The starting design is a helical minibinder of 83 residues, modelled against a PIN domain-containing protein.

Target sequence: MSIVLIDTCVLTDLATPESECFPWSADTLECLDADHVFVINPIIYAECAIGYTTIEEMEAFIAHLDFSVKPLPHEALFLAGKAFLHYRKNKGLKSNVLPDFFIGAHAAVEKYLLMTRDKGRFSTYFPSVELILPFQ

Starting binder: RWAIFAEPRRKWEEMMAEVNAIVAAITGDPNPAASGKDPSTGSGRLYRELEEEAKIRLKAAMNQALAEAVAERNSPEGRRRNQ

Folding the sequences together gives this model.
């Protein structure tokens, strides 16, 4: 079975049934569930937590999904730091892109598929990562 | 595990059909959902206000449903079935 790292935007879509993007995220996860294992990591957890008032509400959502929370190995942390250095050297000014580097590096090192709606977050610095993106 | 997400989506669609009907009745606008894309209109503003209220209610209901599902899974009966 292939392992899929689920990006924050996909989790947020599931938690936001009114979103125009909800159908893709929900349908794609349901379709892939037979042949894939879904995981998240602490960075994705932390980003998703922005939308919750209490940890108990967040934990109920994560527990129902039954996605494993995988720690980032040192290789992924190191790669993320180096990728961020290259971003800074290329005149990148945004500090809020650092979670992208952790998430992309985790998928690259572990050879996870990465399910996301946002190709641009990952394709420049992690071109080897196979993305699951919206059809059309 | 996926049905708990599909049900709120369906309820959302029902709620928004009701919002559309209520705004049409109050304002005379035959298509308040289209007018909601331009909040400068009176019917568009009312549509967006009711839409926002609907989002708040839906999220509270979904969070409650998830909390109840987790509590059931953690009950003595639920633990035996999951083990």
């Amino acid at each position: 079975m292939s392992i899929v790292l689920i990006d924050t935007c996909v989790l947020t879509d599931l938690a936001t049934p009114e979103s125009e993007c909800f159908p893709w995220s929900a349908d794609t996860l349901e379709c892939l569930d037979a042949d894939h294992v879904f995981v998240i990591n602490p960075i994705i957890y932390a980003e998703c937590a922005i939308g919750y008032t209490t940890i108990e509400e967040m934990e109920a959502f994560i527990a129902h999904l039954d996605f494993s929370v995988k720690p980032l190995p040192h290789e992924a942390l190191f790669l993320a730091g180096k990728a961020f250095l290259h971003y800074r050297k290329n005149k990148g000014l945004k500090s809020n892109v650092l979670p992208d580097f952790f998430i992309g590096a985790h998928a690259a090192v572990e050879k996870y598929l990465l399910m996301t709606r946002d190709k641009g977050r990952f394709s420049t610095y992690f071109p080897s990562v196979e993305l699951i993106l919206p059809f059309q | 595990r996926w049905a708990i997400f599909a049900e709120p989506r369906r309820k959302w669609e029902e709620m928004m059909a009701e919002v559309n009907a209520i705004v049409a009745a109050i304002t005379g606008d035959p298509n308040p959902a289209a007018s909601g894309k331009d909040p400068s209109t009176g019917s568009g503003r009312l549509y967006r206000e009711l839409e926002e209220e609907a989002k708040i209610r839906l999220k509270a209901a979904m969070n409650q449903a998830l909390a109840e599902a987790v509590a059931e899974r953690n009950s003595p009966e639920g633990r035996r079935r999951n083990q």

The binder lays helices 1 and 3 against the target. On helix 1, Phe5 sits in a largely hydrophobic pocket formed by target Leu14, Phe22, Phe61, His64 and Leu65, while Arg9 reaches the target loop around Pro17. Helix 3 runs from that loop to the target helix bearing Ala60 and His64, and the binder's N-terminus meets target Asp33.

All structures here are predicted, and every verdict on binding is computed from them rather than measured. Each mutant is compared with the parent, the best design so far. Mutated positions always belong to the binder, and the residues they touch belong to the target.

## Mutant 1

In Phe5→Tyr/Arg9→Tyr/Lys55→Glu, the original Phe5 fills the pocket, Arg9 hydrogen-bonds to the backbone of target Pro17 and Ser19, and Lys55 rests on Glu18. Carrying these mutations, the binder is predicted to bind far worse than the parent.

No reliable pose emerges. A hydroxyl in a greasy pocket, lost hydrogen bonds and a negative charge beside target Glu18 are all plausible causes.

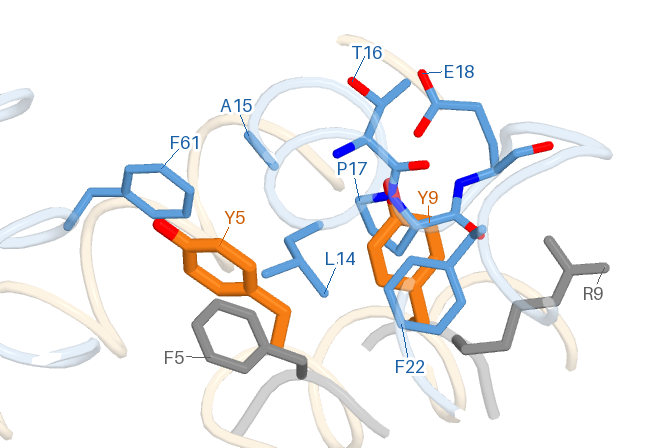
Phe5→Tyr and Arg9→Tyr overlaid on the parent's pose, with old side chains gray, new ones orange and target residues, including Leu14, Pro17 and Phe22, blue. These views use one predicted model apiece and draw its polar contacts as dashes; only those that persist from model to model count as bonds in the text.

## Mutant 2

Trp2→Phe/Leu66→Phe alters both helix 3 and the N-terminus. Trp2 lies against target Leu29, Glu30, Phe38 and Phe67 and hydrogen-bonds to Asp33; Leu66 touches Phe61 and His64. According to the prediction, the pair makes the binder worse at holding the target.

The model cannot place it with confidence. The missing indole hydrogen bond or the added bulk at 66 could be responsible.

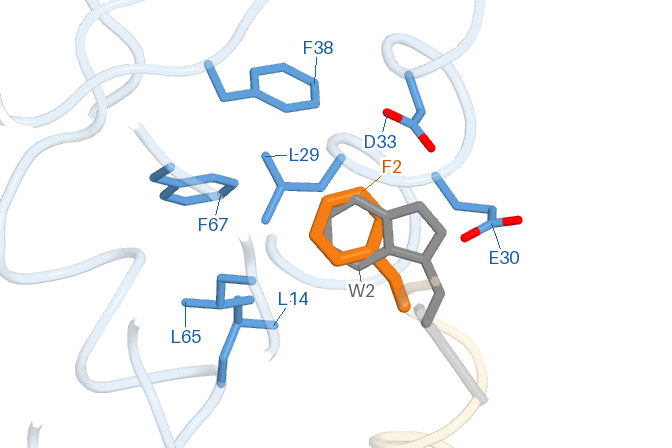
Trp2→Phe near target Leu29, Glu30 and Asp33.

## Mutant 3

Here Ala6→Tyr/Ala67→Leu is examined. The alanines only graze target Phe22 and Ala60, respectively. Predicted binding is enhanced, and this mutant becomes the parent.

Tyr6 packs against target Phe22 and Ala26 and hydrogen-bonds to Asp27, Glu30 and the nearby backbone. Leu67 covers Glu56, Glu57 and Ala60. Both probably help by occupying surface that alanine cannot reach, though their shares are unknown.

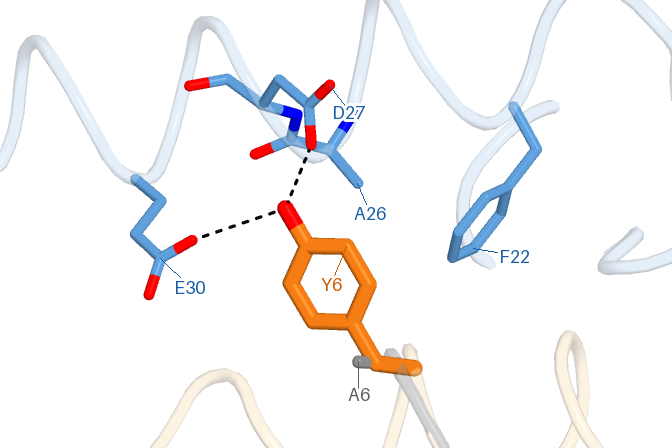
Ala6→Tyr with target Phe22, Ala26, Asp27 and Glu30.

## Mutant 4

Phe5→Ala/Lys59→Glu/Val70→Ala replaces the pocket residue, a lysine bonded to the backbone of target Ala15, and a valine on Ala60. The modelled binder binds far worse than the parent.

It finds no dependable pose. Two hydrophobic contacts shrink while a charge is reversed against an acidic target, and any of these might be costly.

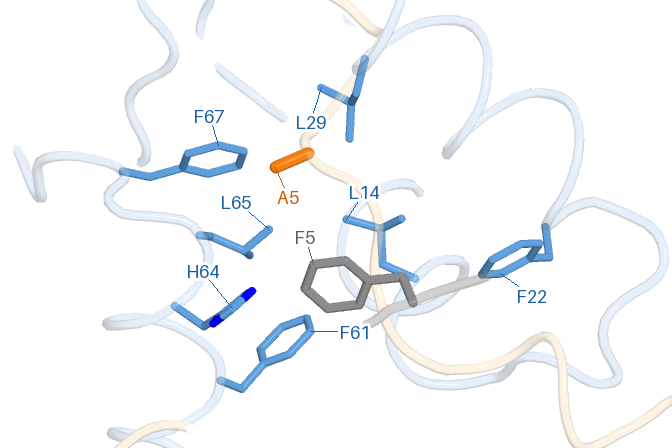
Phe5→Ala superimposed on the parent's pose, amid target Leu14, Phe22, Phe61 and Leu65.

## Mutant 5

Ile4→Met/Leu66→Asn changes two neighbours of target His64; Leu66 also touches Phe61. The prediction leaves the binder no better or worse at holding the target, so the parent stays.

Met4 keeps the His64 contact, and Asn66 shifts to Ala60. Position 66 apparently tolerates a polar side chain of about leucine's size.

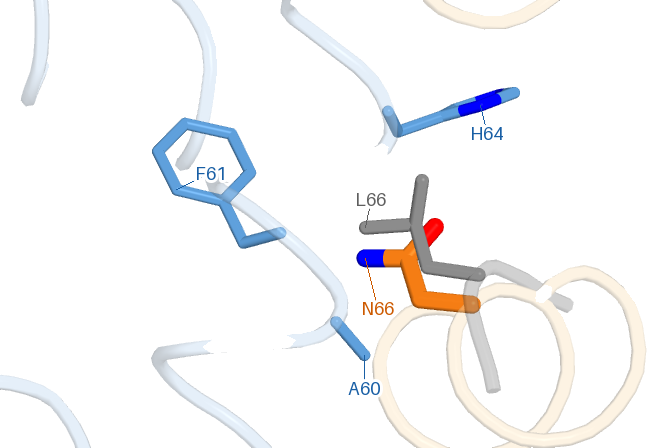
Leu66→Asn beside target Ala60, Phe61 and His64.

## Mutant 6

Next is Tyr6→Asp/Arg9→Gln. Tyr6 bonds to target Asp27 and Glu30, while Arg9 grips the loop and lies across Pro17, Phe22 and Pro23. Computed binding is diminished.

Asp6 makes no lasting contact, and Gln9 retains only Phe22. Aspartate is probably unwelcome beside two target carboxylates, and glutamine covers less of the loop.

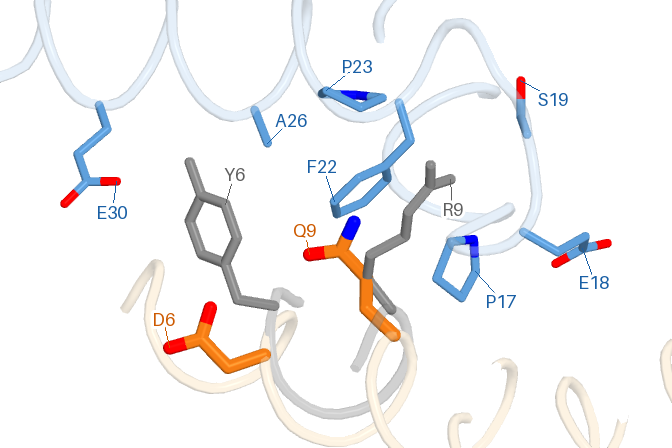
Tyr6→Asp and Arg9→Gln near target Pro17, Phe22, Pro23 and Glu30.

## Mutant 7

Arg1→Lys/Arg9→Phe/Met62→Ile changes a salt-bridge partner of target Asp33, the loop-gripping arginine, and a methionine on Ala15 and Pro17. This mutant is expected to bind like the parent, which is retained.

Lys1 preserves the salt bridge, and Ile62 touches only Pro17. Phe9 loses the hydrogen bonds but still covers Pro17, Phe22 and Pro23, suggesting that packing is much of this position's job.

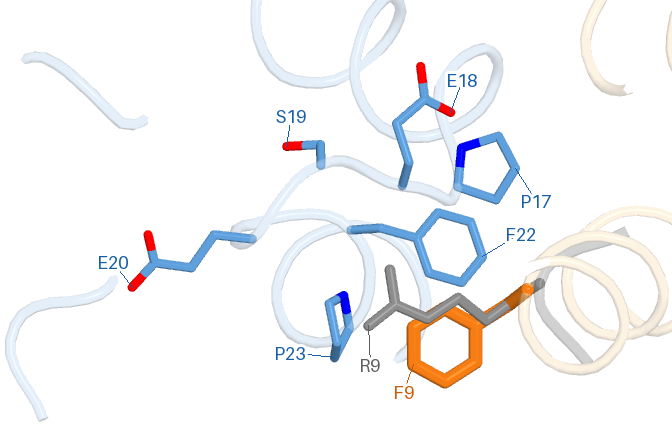
Arg9→Phe against target Pro17, Phe22 and Pro23.

## Mutant 8

Phe5→Ser/Tyr6→Asn/Trp12→Gln replaces three aromatics, which touch the pocket, the target helix around Ala26, and Glu18, respectively. In the prediction, the binder becomes far worse at holding the target.

No credible pose remains. These smaller polar residues likely strip too much hydrophobic surface from helix 1.

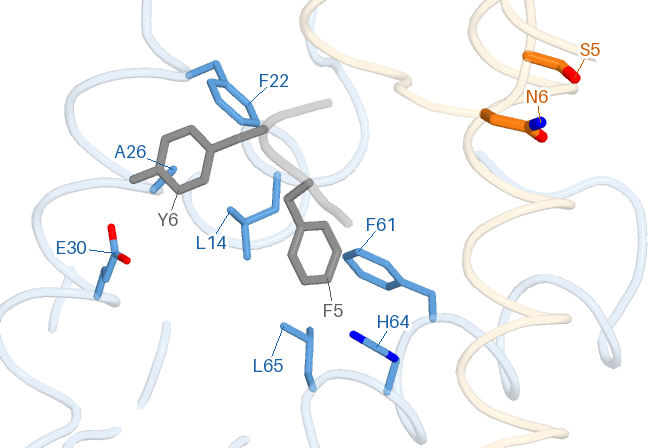
Phe5→Ser and Tyr6→Asn laid over the parent's pose, near target Leu14, Phe22 and Glu30.

## Mutant 9

Consider Trp12→Asn/Lys59→Leu. Trp12 leans on target Glu18, and Lys59 hydrogen-bonds to the Ala15 backbone. Predicted binding is greatly diminished.

The placement is too uncertain to reveal why. Leucine cannot donate lysine's hydrogen bond, and asparagine is a poor helix former, so either may matter.

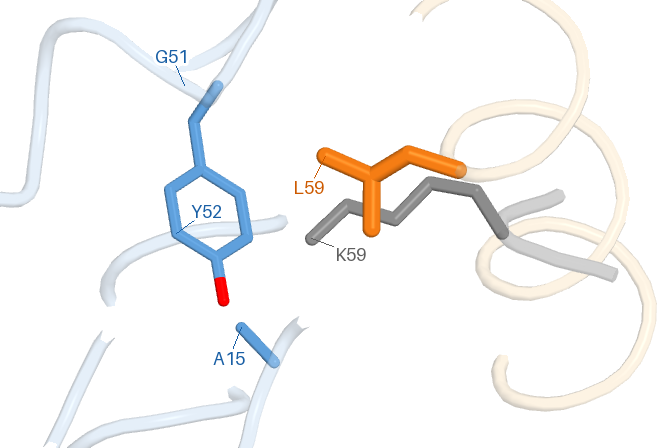
Lys59→Leu on the parent's pose, with target Ala15, Gly51 and Tyr52.

## Mutant 10

Phe5→Ala/Leu66→Phe changes two residues that both touch target Phe61 and His64. Carrying them, the binder is computed to bind worse than the parent.

Ala5 merely brushes Phe22 and His64, while Phe66 adds Ala60 to its contacts. The larger residue on helix 3 seems unable to make up for the vacated pocket.

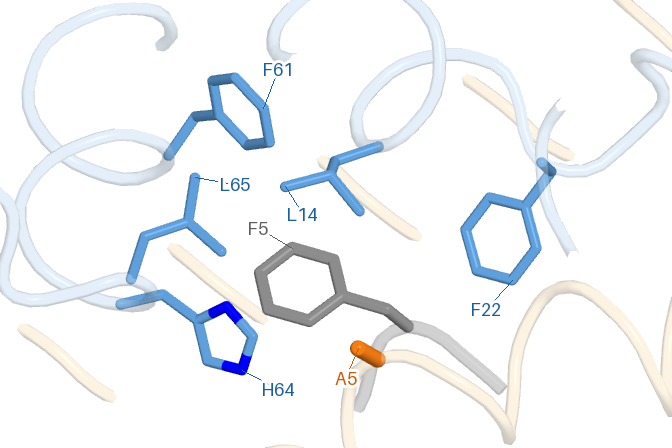
Phe5→Ala within target Leu14, Phe22, Phe61, His64 and Leu65.

## Mutant 11

Phe5→Leu/Arg9→Ile puts aliphatic residues in place of the pocket ring and the arginine on the Pro17 loop. The model makes this binder worse at holding the target.

Leu5 reaches just target Phe22 and Leu65, and Ile9 just Phe22. Hydrophobicity alone appears insufficient when contact with Leu14 and both prolines is lost.

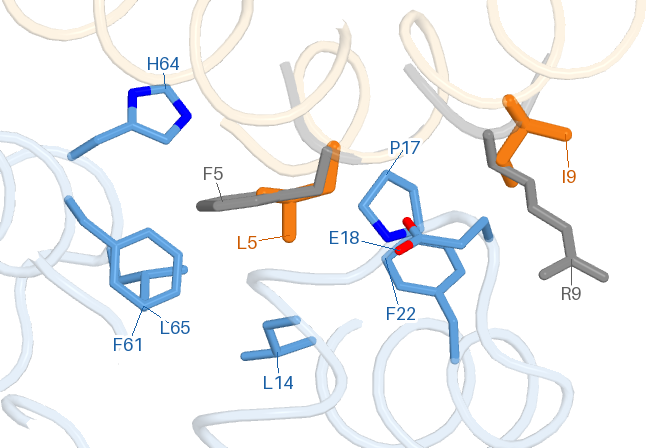
Phe5→Leu and Arg9→Ile near target Leu14, Pro17, Phe22 and Leu65.

## Mutant 12

Here Phe5→Arg/Arg9→Phe/Asn63→Lys is examined. Besides the pocket and loop positions, it changes an asparagine resting on target Glu57. Modelled binding falls sharply.

There is no trustworthy pose. Since Phe9 is tolerated in mutant 7, a charge in the hydrophobic pocket is the leading suspect, although Lys63 may contribute.

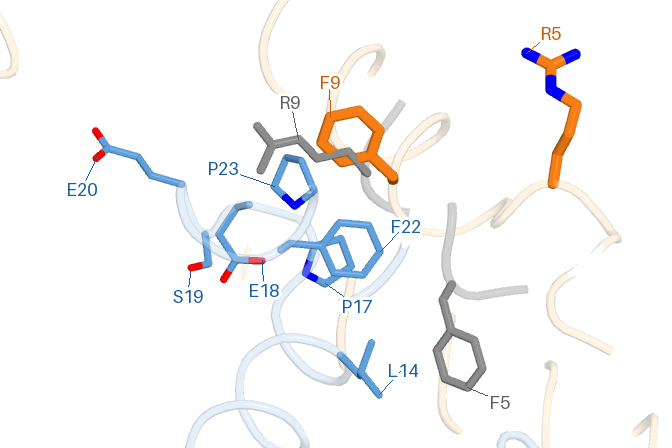
Phe5→Arg and Arg9→Phe near target Leu14, Pro17 and Phe22.

## Mutant 13

In Pro8→Met/Trp12→Ala, the original proline touches target Pro17 and the tryptophan touches Glu18. Carrying the pair, the binder is predicted to bind better than the parent, and takes its place.

Met8 keeps the Pro17 contact, and Ala12 meets both Pro17 and Glu18. Binder Lys59 moves from the backbone of target Ala15 to that of Gly51. Removing a proline may steady helix 1, and the small, helix-friendly alanine may let it sit closer to the loop.

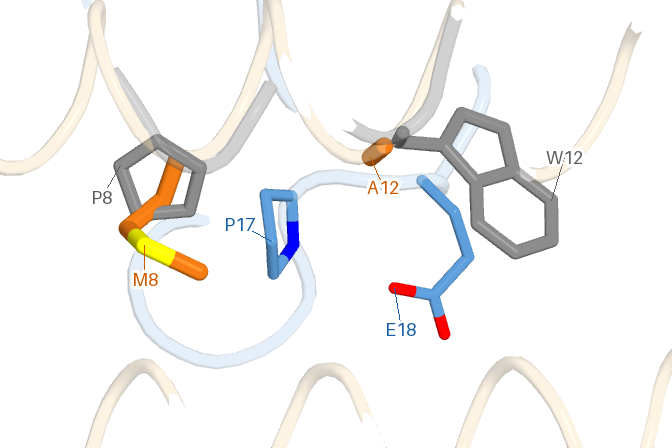
Pro8→Met and Trp12→Ala beside target Pro17 and Glu18.

## Mutant 14

Arg1→Asn/Trp2→Phe/Phe5→Ile changes both residues bonded to target Asp33, along with the pocket residue. According to the prediction, the binder becomes better at holding the target. This is the new parent.

Asn1 hardly touches the target, and Phe2 lies against Leu29, Glu30, Asp33 and Leu65. Ile5 contacts Leu14 and Phe22, and binder residues 4 and 5 both gain backbone hydrogen bonds to target His64. Smaller hydrophobes may let the helix seat more closely, but no single mutation can be credited.

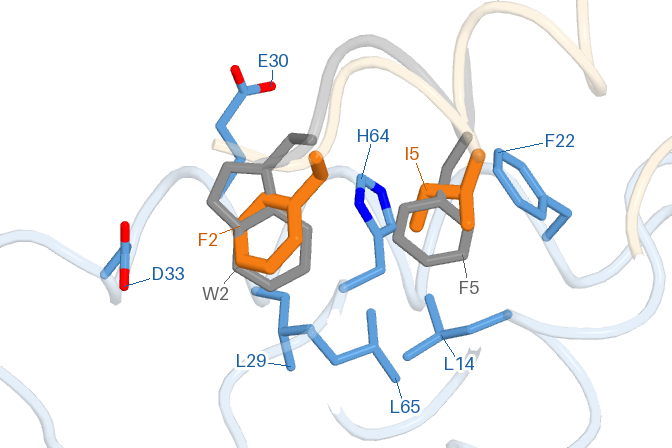
Trp2→Phe and Phe5→Ile with target Leu14, Phe22, Leu29 and His64.

## Mutant 15

Now take Ile4→Asn/Lys55→Leu/Lys59→His. Ile4 sits on target His64, Lys55 on Glu18, and Lys59 by Gly51 and Tyr52. Computed binding is strongly diminished.

The binder cannot be confidently positioned. Losing two positive charges against an acidic surface may be the cause, as may losing hydrophobic cover on His64.

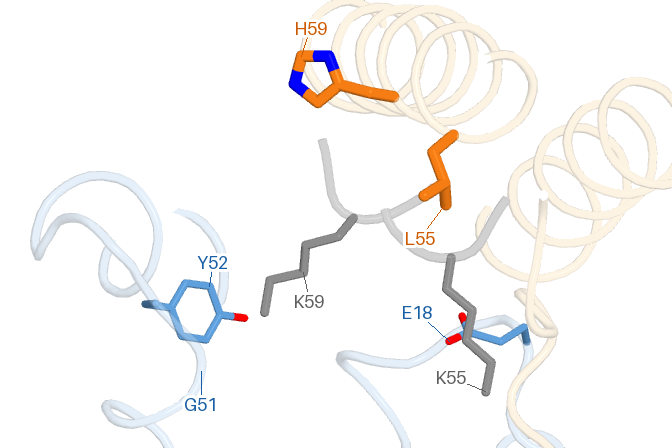
Lys55→Leu and Lys59→His overlaid on the parent's pose, near target Glu18, Gly51 and Tyr52.

## Mutant 16

Tyr6→Val/Lys59→Tyr removes the hydrogen-bond network around target Asp27 and Glu30 and the bond to Gly51. The mutant is predicted to bind like the parent and is not carried forward.

Val6 only skims Phe22 and Glu30, while Tyr59 packs against and hydrogen-bonds to Glu18. A gain at one site may offset a loss at the other.

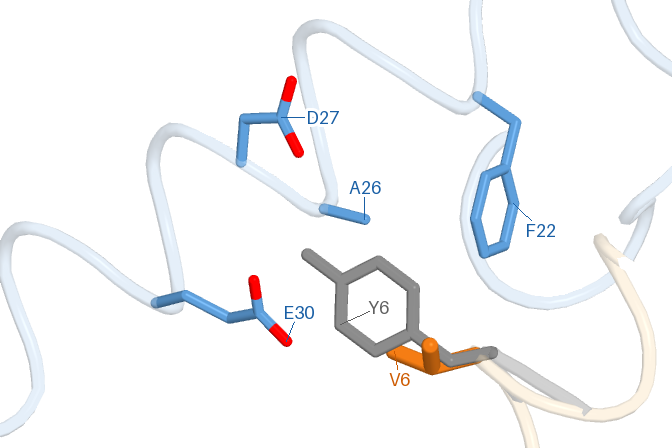
Tyr6→Val facing target Phe22, Ala26, Asp27 and Glu30.

## Mutant 17

In Lys55→Tyr/Asn63→Lys, the original residues touch target Glu18 and Glu57, respectively. By the prediction, the binder is worse at holding the target.

Tyr55 stays on Glu18, and Lys63 forms a salt bridge with Glu57. The contacts do not readily explain the decline, though exposed salt bridges often add little and the charge beside Glu18 is gone.

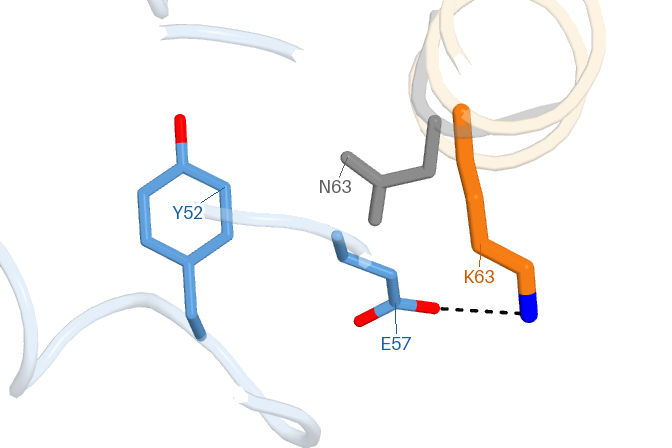
Asn63→Lys near target Tyr52 and Glu57.

## Mutant 18

Here Leu66→Phe/Gly78→Ala is examined. Leu66 touches target Ala60, Phe61 and His64, while Gly78 on helix 4 has no regular partner. Predicted binding is diminished.

Phe66 keeps the same partners and Ala78 gains none, but binder residues 4 and 5 lose their backbone bonds to target His64. The ring may wedge helix 1 away; all three mutants containing Phe66 fare worse.

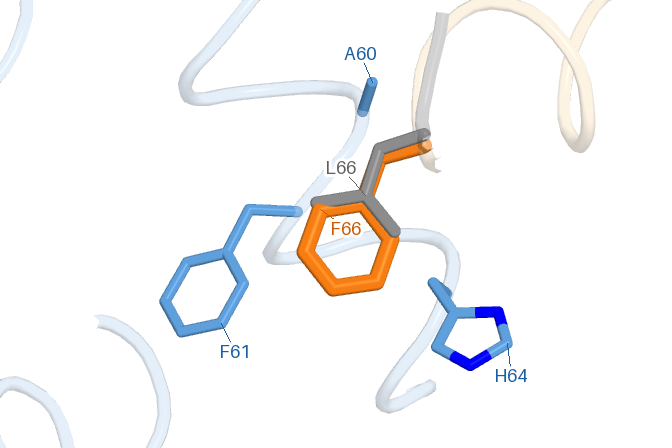
Leu66→Phe against target Ala60, Phe61 and His64.

## Mutant 19

Ile5→Val/Asn63→Tyr changes the pocket residue, now on target Leu14 and Phe22, and the asparagine on Glu57. The binder is expected to bind worse than the parent.

Val5 retains only Phe22, so it is probably too short. Tyr63 adds contact with target Tyr52, but binder Lys59 loses its bond to Gly51, which may also cost something.

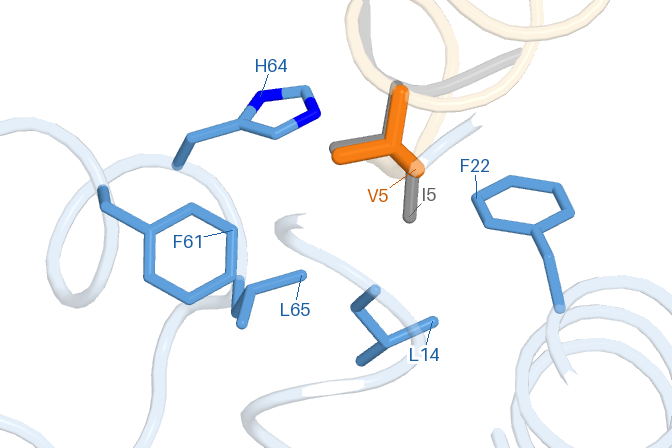
Ile5→Val among target Leu14, Phe22, Phe61, His64 and Leu65.

## What the target wants

The best design is mutant 14, which carries Arg1→Asn/Trp2→Phe/Phe5→Ile/Ala6→Tyr/Pro8→Met/Trp12→Ala/Ala67→Leu. It is predicted to bind far better than the starting design, with a confidently modelled interface.

Final binder: NFAIIYEMRRKAEEMMAEVNAIVAAITGDPNPAASGKDPSTGSGRLYRELEEEAKIRLKAAMNQALLEAVAERNSPEGRRRNQ

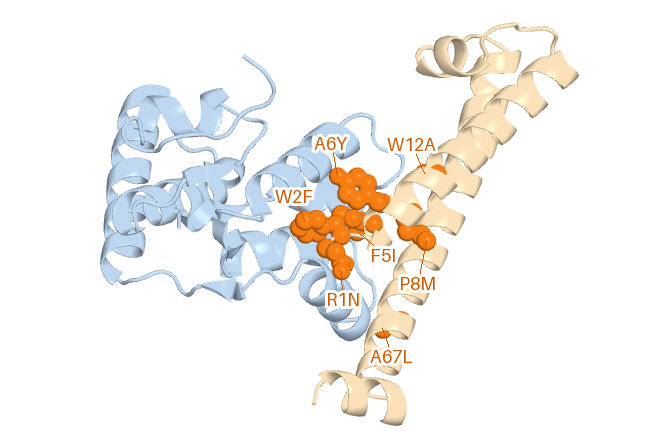
The final complex, with the target pale blue, the binder pale orange and side chains that differ from the start as orange spheres.

The predictions favor a hydrophobe at binder position 5 that reaches both target Leu14 and Phe22, as isoleucine and phenylalanine do. Around it, they favor Phe2 against target Leu29, isoleucine or methionine at 4 against His64, and Tyr6 bonded to Asp27 and Glu30. The bonds from the N-terminal side chains to target Asp33 appear dispensable. The target's Pro17 loop suits arginine or phenylalanine at 9, together with Met8 and a small Ala12.

On helix 3, the predictions favor keeping Lys55 by target Glu18, a long hydrogen-bond donor such as lysine or tyrosine at 59, and Asn63 by Glu57. Moderate hydrophobes at 62, 66, 67 and 70 cover the target from Pro17 to His64.

Because mutations come in groups, the warnings are inferences. The predictions argue against small, polar or charged residues in the pocket, new acidic residues facing the target's carboxylates, and a bulky ring at binder position 66.